# Shaping a minibinder against RuvA

A lysine stands near the start of a short helix on RuvA, just beyond a glycine-rich loop. It belongs to a site that also includes a second glycine-rich loop, a neighbouring helix and strands bearing aromatic side chains. The target was this Holliday junction branch migration complex subunit from a Nitrospirota bacterium, and the binder was a 77-residue minibinder.

Target sequence: MIASLTGRLALKAPTHLVLDVQGVGYEVFIPLSSYYGLPNLSENTSLSVHTHVREDAIQLFGFLTSQEKEAFVLLTSVSGVGPKLALSVLSALPVSDLVSAIQSENVEKLTTVPGIGNKSASRLVLELKDKVGKLHPGLSPAHDSPGQGQDTTFDDALSALVNLGYRPQDAKDALKQVKKCNPEPIALKDMIRESLKELAKR

Starting binder: SEEAERIVEELLKIADEIWPNPELEPLYNAIWEAGENYDEDPEAIRAAIAVARQYLDKYPDIARRIIRLAEELLAEQ

The predicted pose of the binder on its target:
């Protein structure tokens, strides 16, 4: 399975792009929100990719963040939600808003997404309300600009702390404090260690 | 019903097969409207059949599958 692609942007459109990876052109479908975050043509970019295999096709879905990719996978796991609809959701809603809407059972918010009616919105709430906690709603890349070079380390540290049994908000707050006190990139193990020290003060 | 929901799931799988072909976008939309509204507005199912019949010449296999499933769905109403 193709999990990521890094290459030159050979074509960009609101719905898809072509990424030239050492002479191989990959067609990648994207949410509209990712289109606005792409560089100019011929510039290099990296995408988090989900490979969707059908009997008659291999389709690549690309995202600027791992959180968007994880949200896409969860959305497409819902009965009656295919790739087009999942892209529409991510085009209309940031991951944090999607998580909030599902956790609060806000069917009305979900129906504001083009192509989502009451049945689809209700299935999303019903099937995902216990699963969206795995998404990291406070780690949206649009909100963490100075730490762009540490995005995966922060996400990995948050996931590790949540797996240790800390509440996601407490883990996020501790990681933010560690990042504030350590503006330069630090290794994953050190970020976890310092965050545990912060959590112990509480 | 459970059988109606299974038929809708099969119809929506066909919708995913035809995406992103732009020629088939009206058919994709008709299938989605039927899946969202079949129990409140069975006319959405009949509309999907009517749209699918327009594709019998160019996309006969896809059109026949949709018509068969939509007729089964209508029978469940």
């Amino acid at each position: 399975m193709i999990a990521s692609l890094t290459g030159r942007l050979a074509l960009k459109a609101p719905t898809h792009l072509v990424l030239d990876v050492q002479g191989v052109g990959y067609e990648v479908f994207i949410p509209l929100s990712s289109y606005y975050g792409l560089p100019n043509l011929s510039e290099n970019t990296s995408l988090s990719v989900h490979t969707h295999v059908r009997e008659d096709a291999i389709q690549l879905f690309g995202f600027l963040t791992s959180q968007e990719k994880e949200a896409f996978v969860l959305l497409t796991s819902v009965s009656g939600v295919g790739p087009k609809l999942a892209l529409s959701v991510l085009s209309a809603l940031p991951v944090s808003d999607l998580v909030s809407a599902i956790q609060s059972e806000n069917v009305e918010k979900l129906t504001t997404v083009p192509g989502i009616g009451n049945k689809s919105a209700s299935r999303l709430v019903l099937e995902l309300k216990d699963k969206v906690g795995k998404l990291h709603p406070g780690l949206s890349p649009a909100h963490d600009s100075p730490g762009q070079g540490q995005d995966t380390t922060f996400d990995d540290a948050l996931s590790a702390l949540v797996n240790l049994g800390y509440r996601p908000q407490d883990a996020k707050d501790a990681l933010k404090q560690v990042k504030k006190c350590n503006p330069e990139p630090i290794a994953l193990k050190d970020m976890i260690r310092e965050s545990l020290k912060e959590l112990a003060k509480r | 019903s459970e059988e109606a929901e299974r038929i809708v799931e099969e119809l929506l799988k066909i919708a995913d097969e035809i995406w992103p072909n732009p020629e088939l976008e009206p058919l994709y939309n008709a299938i989605w409207e039927a899946g969202e509204n079949y129990d409140e507005d069975p006319e959405a199912i009949r509309a999907a059949i009517a749209v699918a019949r327009q594709y019998l010449d160019k996309y006969p296999d896809i059109a026949r599958r949709i018509i068969r499933l939509a007729e089964e769905l209508l029978a469940e109403q």

All structures and outcomes came from computation, not from experiment. Each trial made one or more swaps in the running best, which at first was the starting binder.

## Two binder helices and the target's glycine-rich loops

Trial 1 combined E9->F + E36->K. The binder's E9, on helix 1, grazed target S79. Its E36, on helix 2, lay against target G117 and hydrogen-bonded to the backbone of K119 and S120 and to the S120 side chain.

The variant was predicted to stick far worse than the running best and was dropped. It yielded no reliable pose. Backbone NH groups at the start of a helix welcome a negative charge, so lysine was probably a poor substitute at 36, though F9 may have contributed.

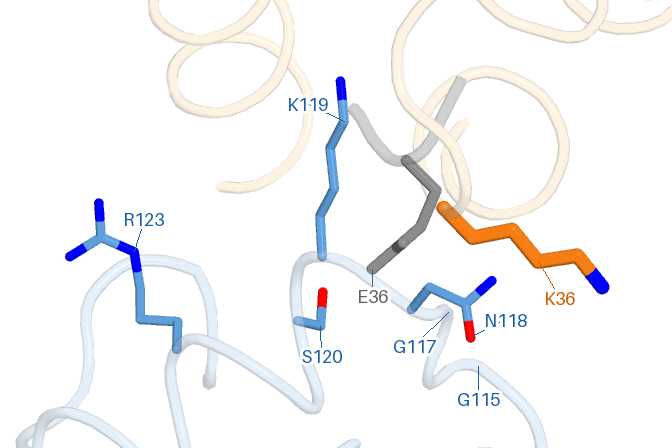
E36->K near target G117, N118, K119 and S120, with the old side chain gray, the new one orange and target residues blue. The close-ups each come from a single predicted structure, whose polar contacts are dashed; the text follows the consensus of the predictions, so the two can differ.

Trial 2 made V8->D + E9->L on helix 1. The binder's V8 had no consistent partner, and E9 only brushed target S79.

The pair appeared to boost predicted binding, and this variant became the running best. D8 formed a salt bridge with target R123, L9 packed against S79, and the binder's E36 added a hydrogen bond to the target's N118 backbone. Either the new charge pair or the closer packing could explain the gain.

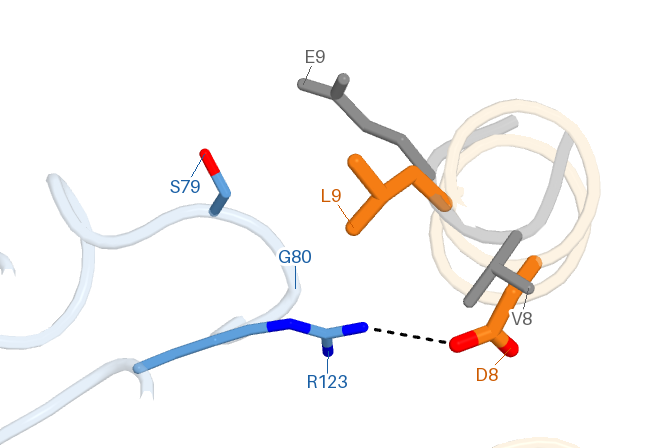
V8->D + E9->L with target S79, G80 and R123.

Trial 3 tested D16->Q + E36->N. The binder's D16 hydrogen-bonded through its backbone to target R54, while E36 bonded along the target backbone from G117 to S120.

Binding-wise, the variant was predicted to be severely impaired, and it was discarded. No trustworthy pose emerged. Asparagine is shorter than glutamate and uncharged, so it plausibly could not sustain the network at 36, but Q16 could share the blame.

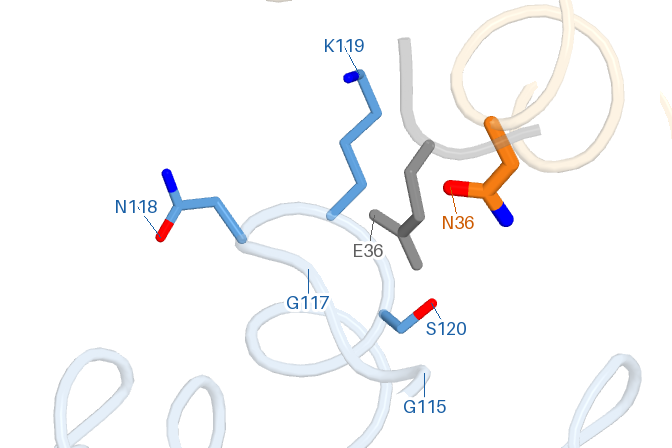
E36->N beside target G115, G117, N118, K119 and S120.

Trial 4 paired L9->E + P20->F. The binder's L9 rested on target S79, and P20, in the loop after helix 1, rested on target F29.

The binder bearing these swaps was expected to hold the target far less well, so neither was kept. E9 hydrogen-bonded to S79 and F20 still met F29, but the binder lost its D8 bridge to target R123 and its Y38 packing on target K119. Removing a rigid proline may have loosened the loop, or a second acid beside D8 may have disturbed its pairing.

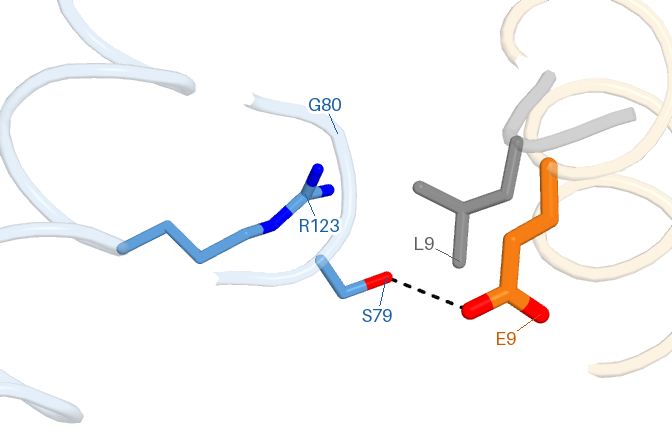
L9->E with target S79, G80 and R123.

## Around the target's K119 and R123

Trial 5 made the single swap L12->K. The binder's L12, on helix 1, lay over target G80.

The swap appeared neutral for predicted binding and was not adopted. K12 still covered G80, as lysine's long hydrocarbon stem allows, but brought a positive charge near target R123. The binder's L9 gained packing on R123, while E36 lost its bond to the target's N118 backbone. These changes may have roughly cancelled.

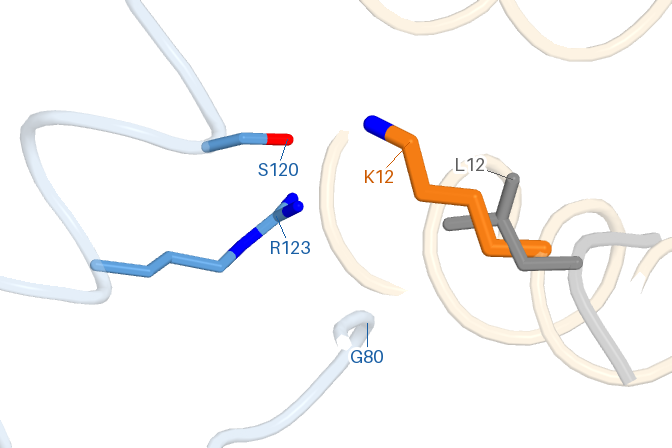
L12->K with target G80, S120 and R123.

Trial 6 joined G35->A + D39->N on helix 2. The binder's G35 skimmed target K119, and D39 formed a salt bridge with it.

Predicted binding improved, and both swaps entered the running best. A35 and N39 made only glancing contact with K119, while the binder's L9 gained packing on target R123. These contacts hardly explain the gain. Alanine may have steadied the helix, as it often does in place of glycine, and an exposed salt bridge can be worth little.

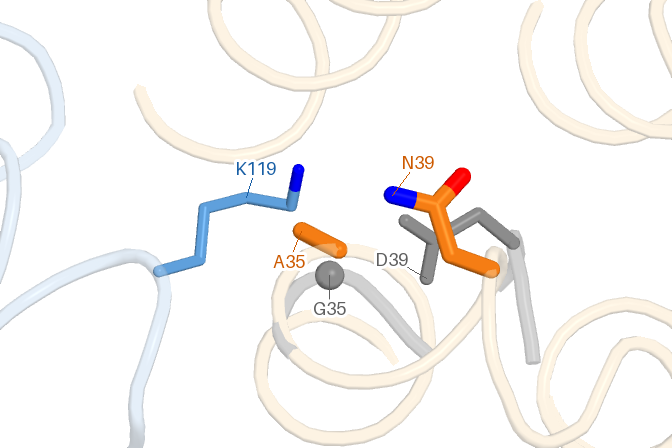
G35->A + D39->N beside target K119.

Trial 7 introduced L9->I + D16->E. The binder's L9 packed on target S79 and R123, and the D16 backbone bonded to target R54.

This binder was modelled as sticking far worse than the running best and was set aside. It adopted a different pose, with I9 lacking a steady partner and E16 against target L126. Both swaps preserved chemical character, which suggests that side-chain shape mattered at one or both positions.

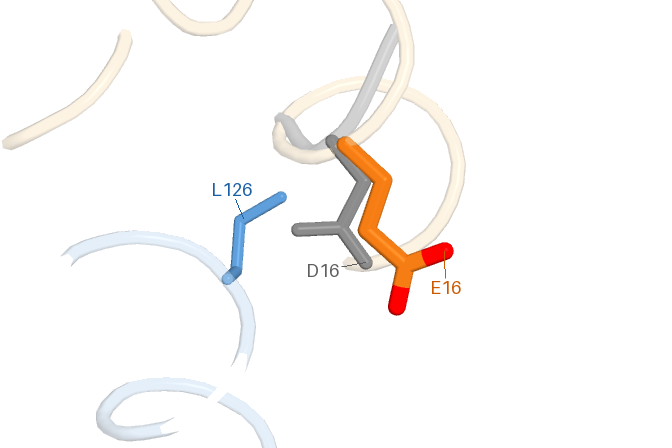
D16->E with target L126, the old binder laid onto the new pose.

## The rim by the target's K84 and R54

Trial 8 tested E25->D. The binder's E25, on helix 2, lay at the fringe of target K84.

The computed effect on binding was essentially neutral, and the running best stayed unchanged. D25 was just as marginal a neighbour of K84. With so little contact, the length of the acid probably mattered little.

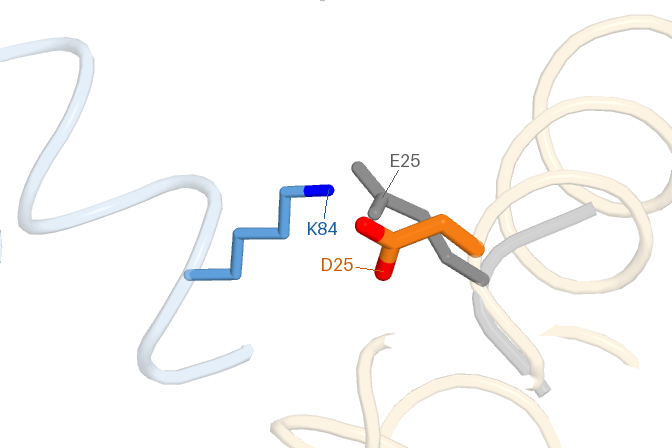
E25->D beside target K84.

Trial 9 combined E17->D + A35->L. The binder's E17 hydrogen-bonded through its backbone to target R54, and A35 lightly met target K119.

Binding-wise, the variant was predicted to be greatly impaired, and it was rejected. D17 made a salt bridge with R54, and the L35 backbone bonded to K119. However, target R123 lost its bridges to the binder's E5 and D8 and its packing with L9. Either swap may have shifted helix 1, costing more than the new contacts returned.

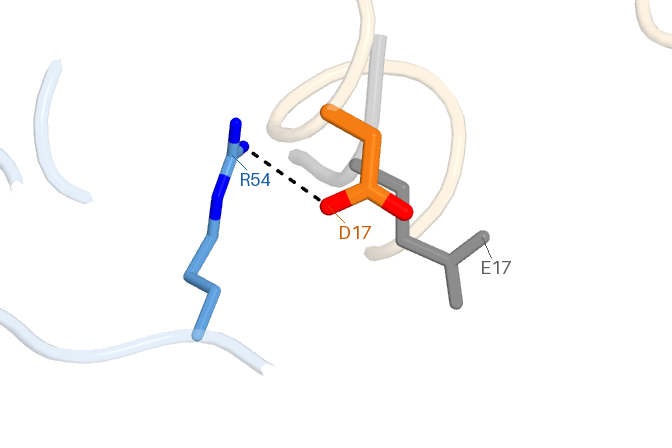
D17, from the swap E17->D, with target R54.

## Across the middle of the site

Trial 10 returned to L12->K, now in a binder carrying A35 and N39. The old leucine again lay on target G80.

The variant was predicted to stick better and became the running best. K12 kept the G80 contact and hydrogen-bonded to target S120, despite the nearby positive charge of R123. The binder's E40 gained a bond to target N118, and E36 traded its N118 backbone bond and K119 packing for packing on S120. The binder's E5 lost its bridge to R123. The S120 bond, absent in trial 5, may explain why the same swap fared differently in this background.

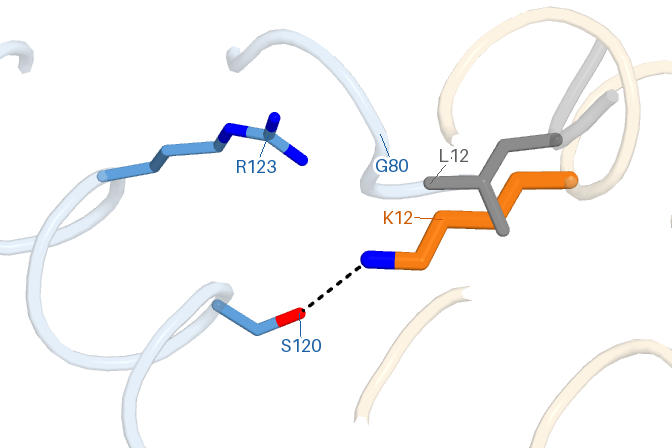
L12->K with target G80, S120 and R123.

Trial 11 made L9->I + Y28->K. The binder's L9 packed on target S79 and R123, and Y28, on helix 2, lay against target K84.

The pair appeared to compromise predicted binding heavily and was dropped. I9 retained both partners, while K28 still touched K84 but set like charges together. The binder's D8, P20 and E40 lost contacts with target K119, F29 and N118, respectively. Replacing an aromatic ring with a repelling charge was the likelier cause, although I9 was not cleared.

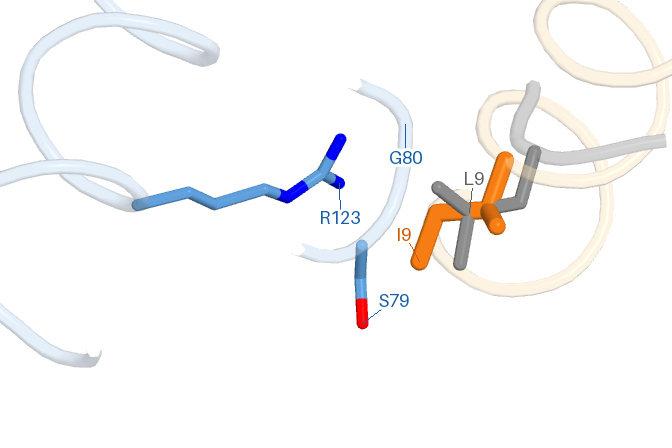
L9->I with target S79, G80 and R123.

Trial 12 tested W19->A + N39->Q. The binder's loop residue W19 nestled among target F29, F61, K84 and L87, and its backbone bonded to R54. The binder's N39 only grazed target K119.

Predicted binding was sharply impaired, and the variant was discarded. It had no dependable pose. Alanine could hardly fill the space of a tryptophan, so losing that hydrophobic anchor probably outweighed the peripheral swap at 39.

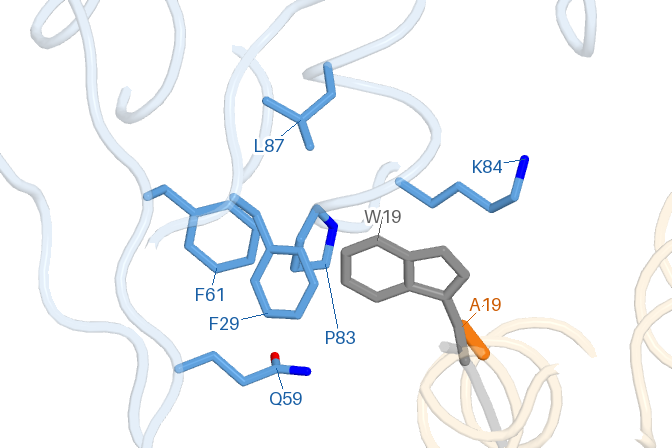
W19->A with target F29, F61, K84 and L87, the variant laid onto the earlier design's pose.

## Along the target's G115 to R123 stretch

Trial 13 made E36->Q alone. The binder's E36 packed on target G117 and S120, hydrogen-bonding to both backbones and to the S120 side chain.

The binder bearing Q36 was predicted to stick far worse and was not kept. Q36 bonded to the target's G115 backbone instead. The binder's E5 regained its bridge to target R123, but D8 and Y38 lost contacts with K119, and E40 lost N118. Glutamine nearly matches glutamate in size, so the charged carboxylate was probably what this spot required, consistent with the lysine and asparagine variants.

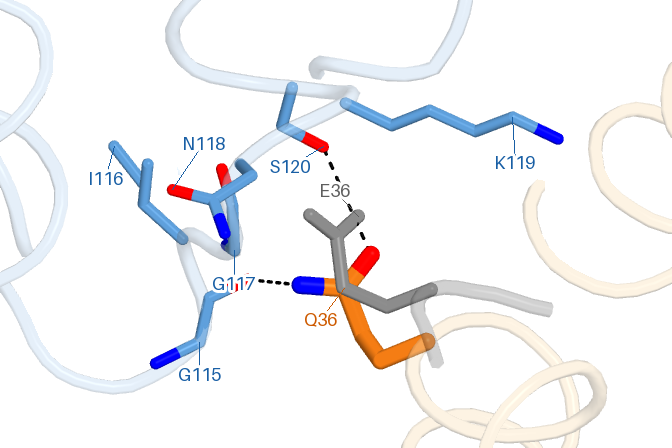
E36->Q with the target stretch from G115 to S120.

Trial 14 paired L9->E + Y38->D. The binder's L9 packed on target S79 and R123, while Y38 both packed on and hydrogen-bonded to target K119.

The swaps appeared to weaken predicted binding and were left behind. E9 bonded to S79 and bridged to R123, and D38 bridged to K119. Meanwhile, the binder's D8 lost R123, and E36 lost its packing on target S120. The acid at 9 may merely have displaced D8, and the new bridges apparently did not repay the lost packing.

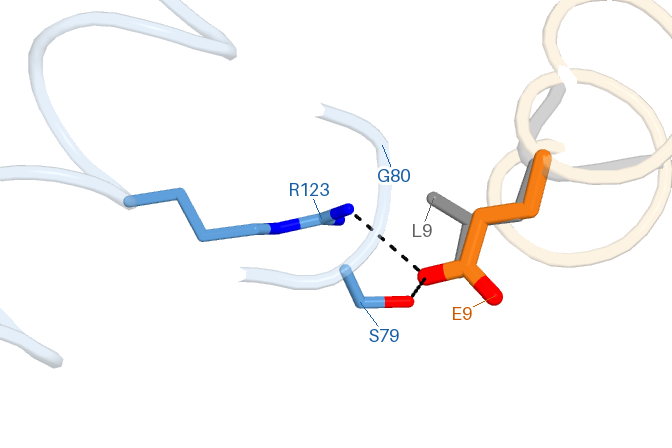
L9->E with target S79, G80 and R123.

Trial 15 combined A4->E + D8->V. The binder's A4 had no stable contact, whereas D8 formed salt bridges with target K119 and R123.

Binding-wise, the variant was predicted to be impaired, and the running best stood. Neither E4 nor V8 found a steady partner. The binder's L9 lost target R123, and E36 lost its packing and backbone bond at target S120. Removing the D8 charge was the likely cause, though it was not tested alone.

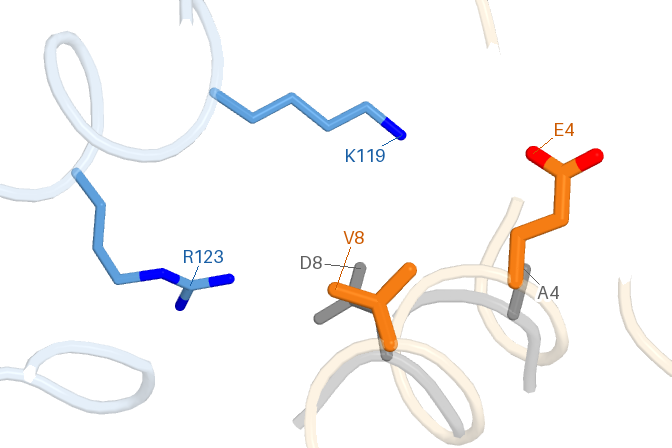
A4->E + D8->V with target K119 and R123.

## The whole interface

The overall best came from trial 10 and carried V8->D + E9->L + L12->K + G35->A + D39->N. It was predicted to bind far better than the starting design, with a confidently modelled interface.

Final binder: SEEAERIDLELKKIADEIWPNPELEPLYNAIWEAAENYNEDPEAIRAAIAVARQYLDKYPDIARRIIRLAEELLAEQ

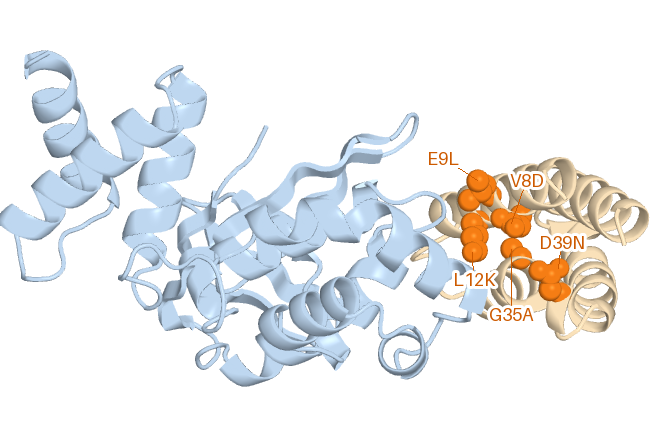
The final complex, with the target pale blue, the binder pale orange and side chains that differ from the start as orange spheres.

The predictions favored glutamate at binder position 36, facing the target's G117 to S120 backbone, where even glutamine was a large setback. Grouped swaps pointed less directly to a large aromatic at 19 against target F29, F61, K84 and L87, an acid at 8 for K119 and R123, and leucine at 9 against S79 and R123. Lysine at 12, covering target G80 and reaching S120, was favored only alongside A35 and N39.

The favored design also kept P20 on target F29, W32 on L85 and G115, tyrosines 28 and 38 along K84 and K119, and backbone bonds from D16 and E17 to R54. Position 25 tolerated either acid. The predictions argued against removing the charge at 36 and, more tentatively, against shrinking W19, placing a positive charge beside target K84, or trading established packing for extra salt bridges.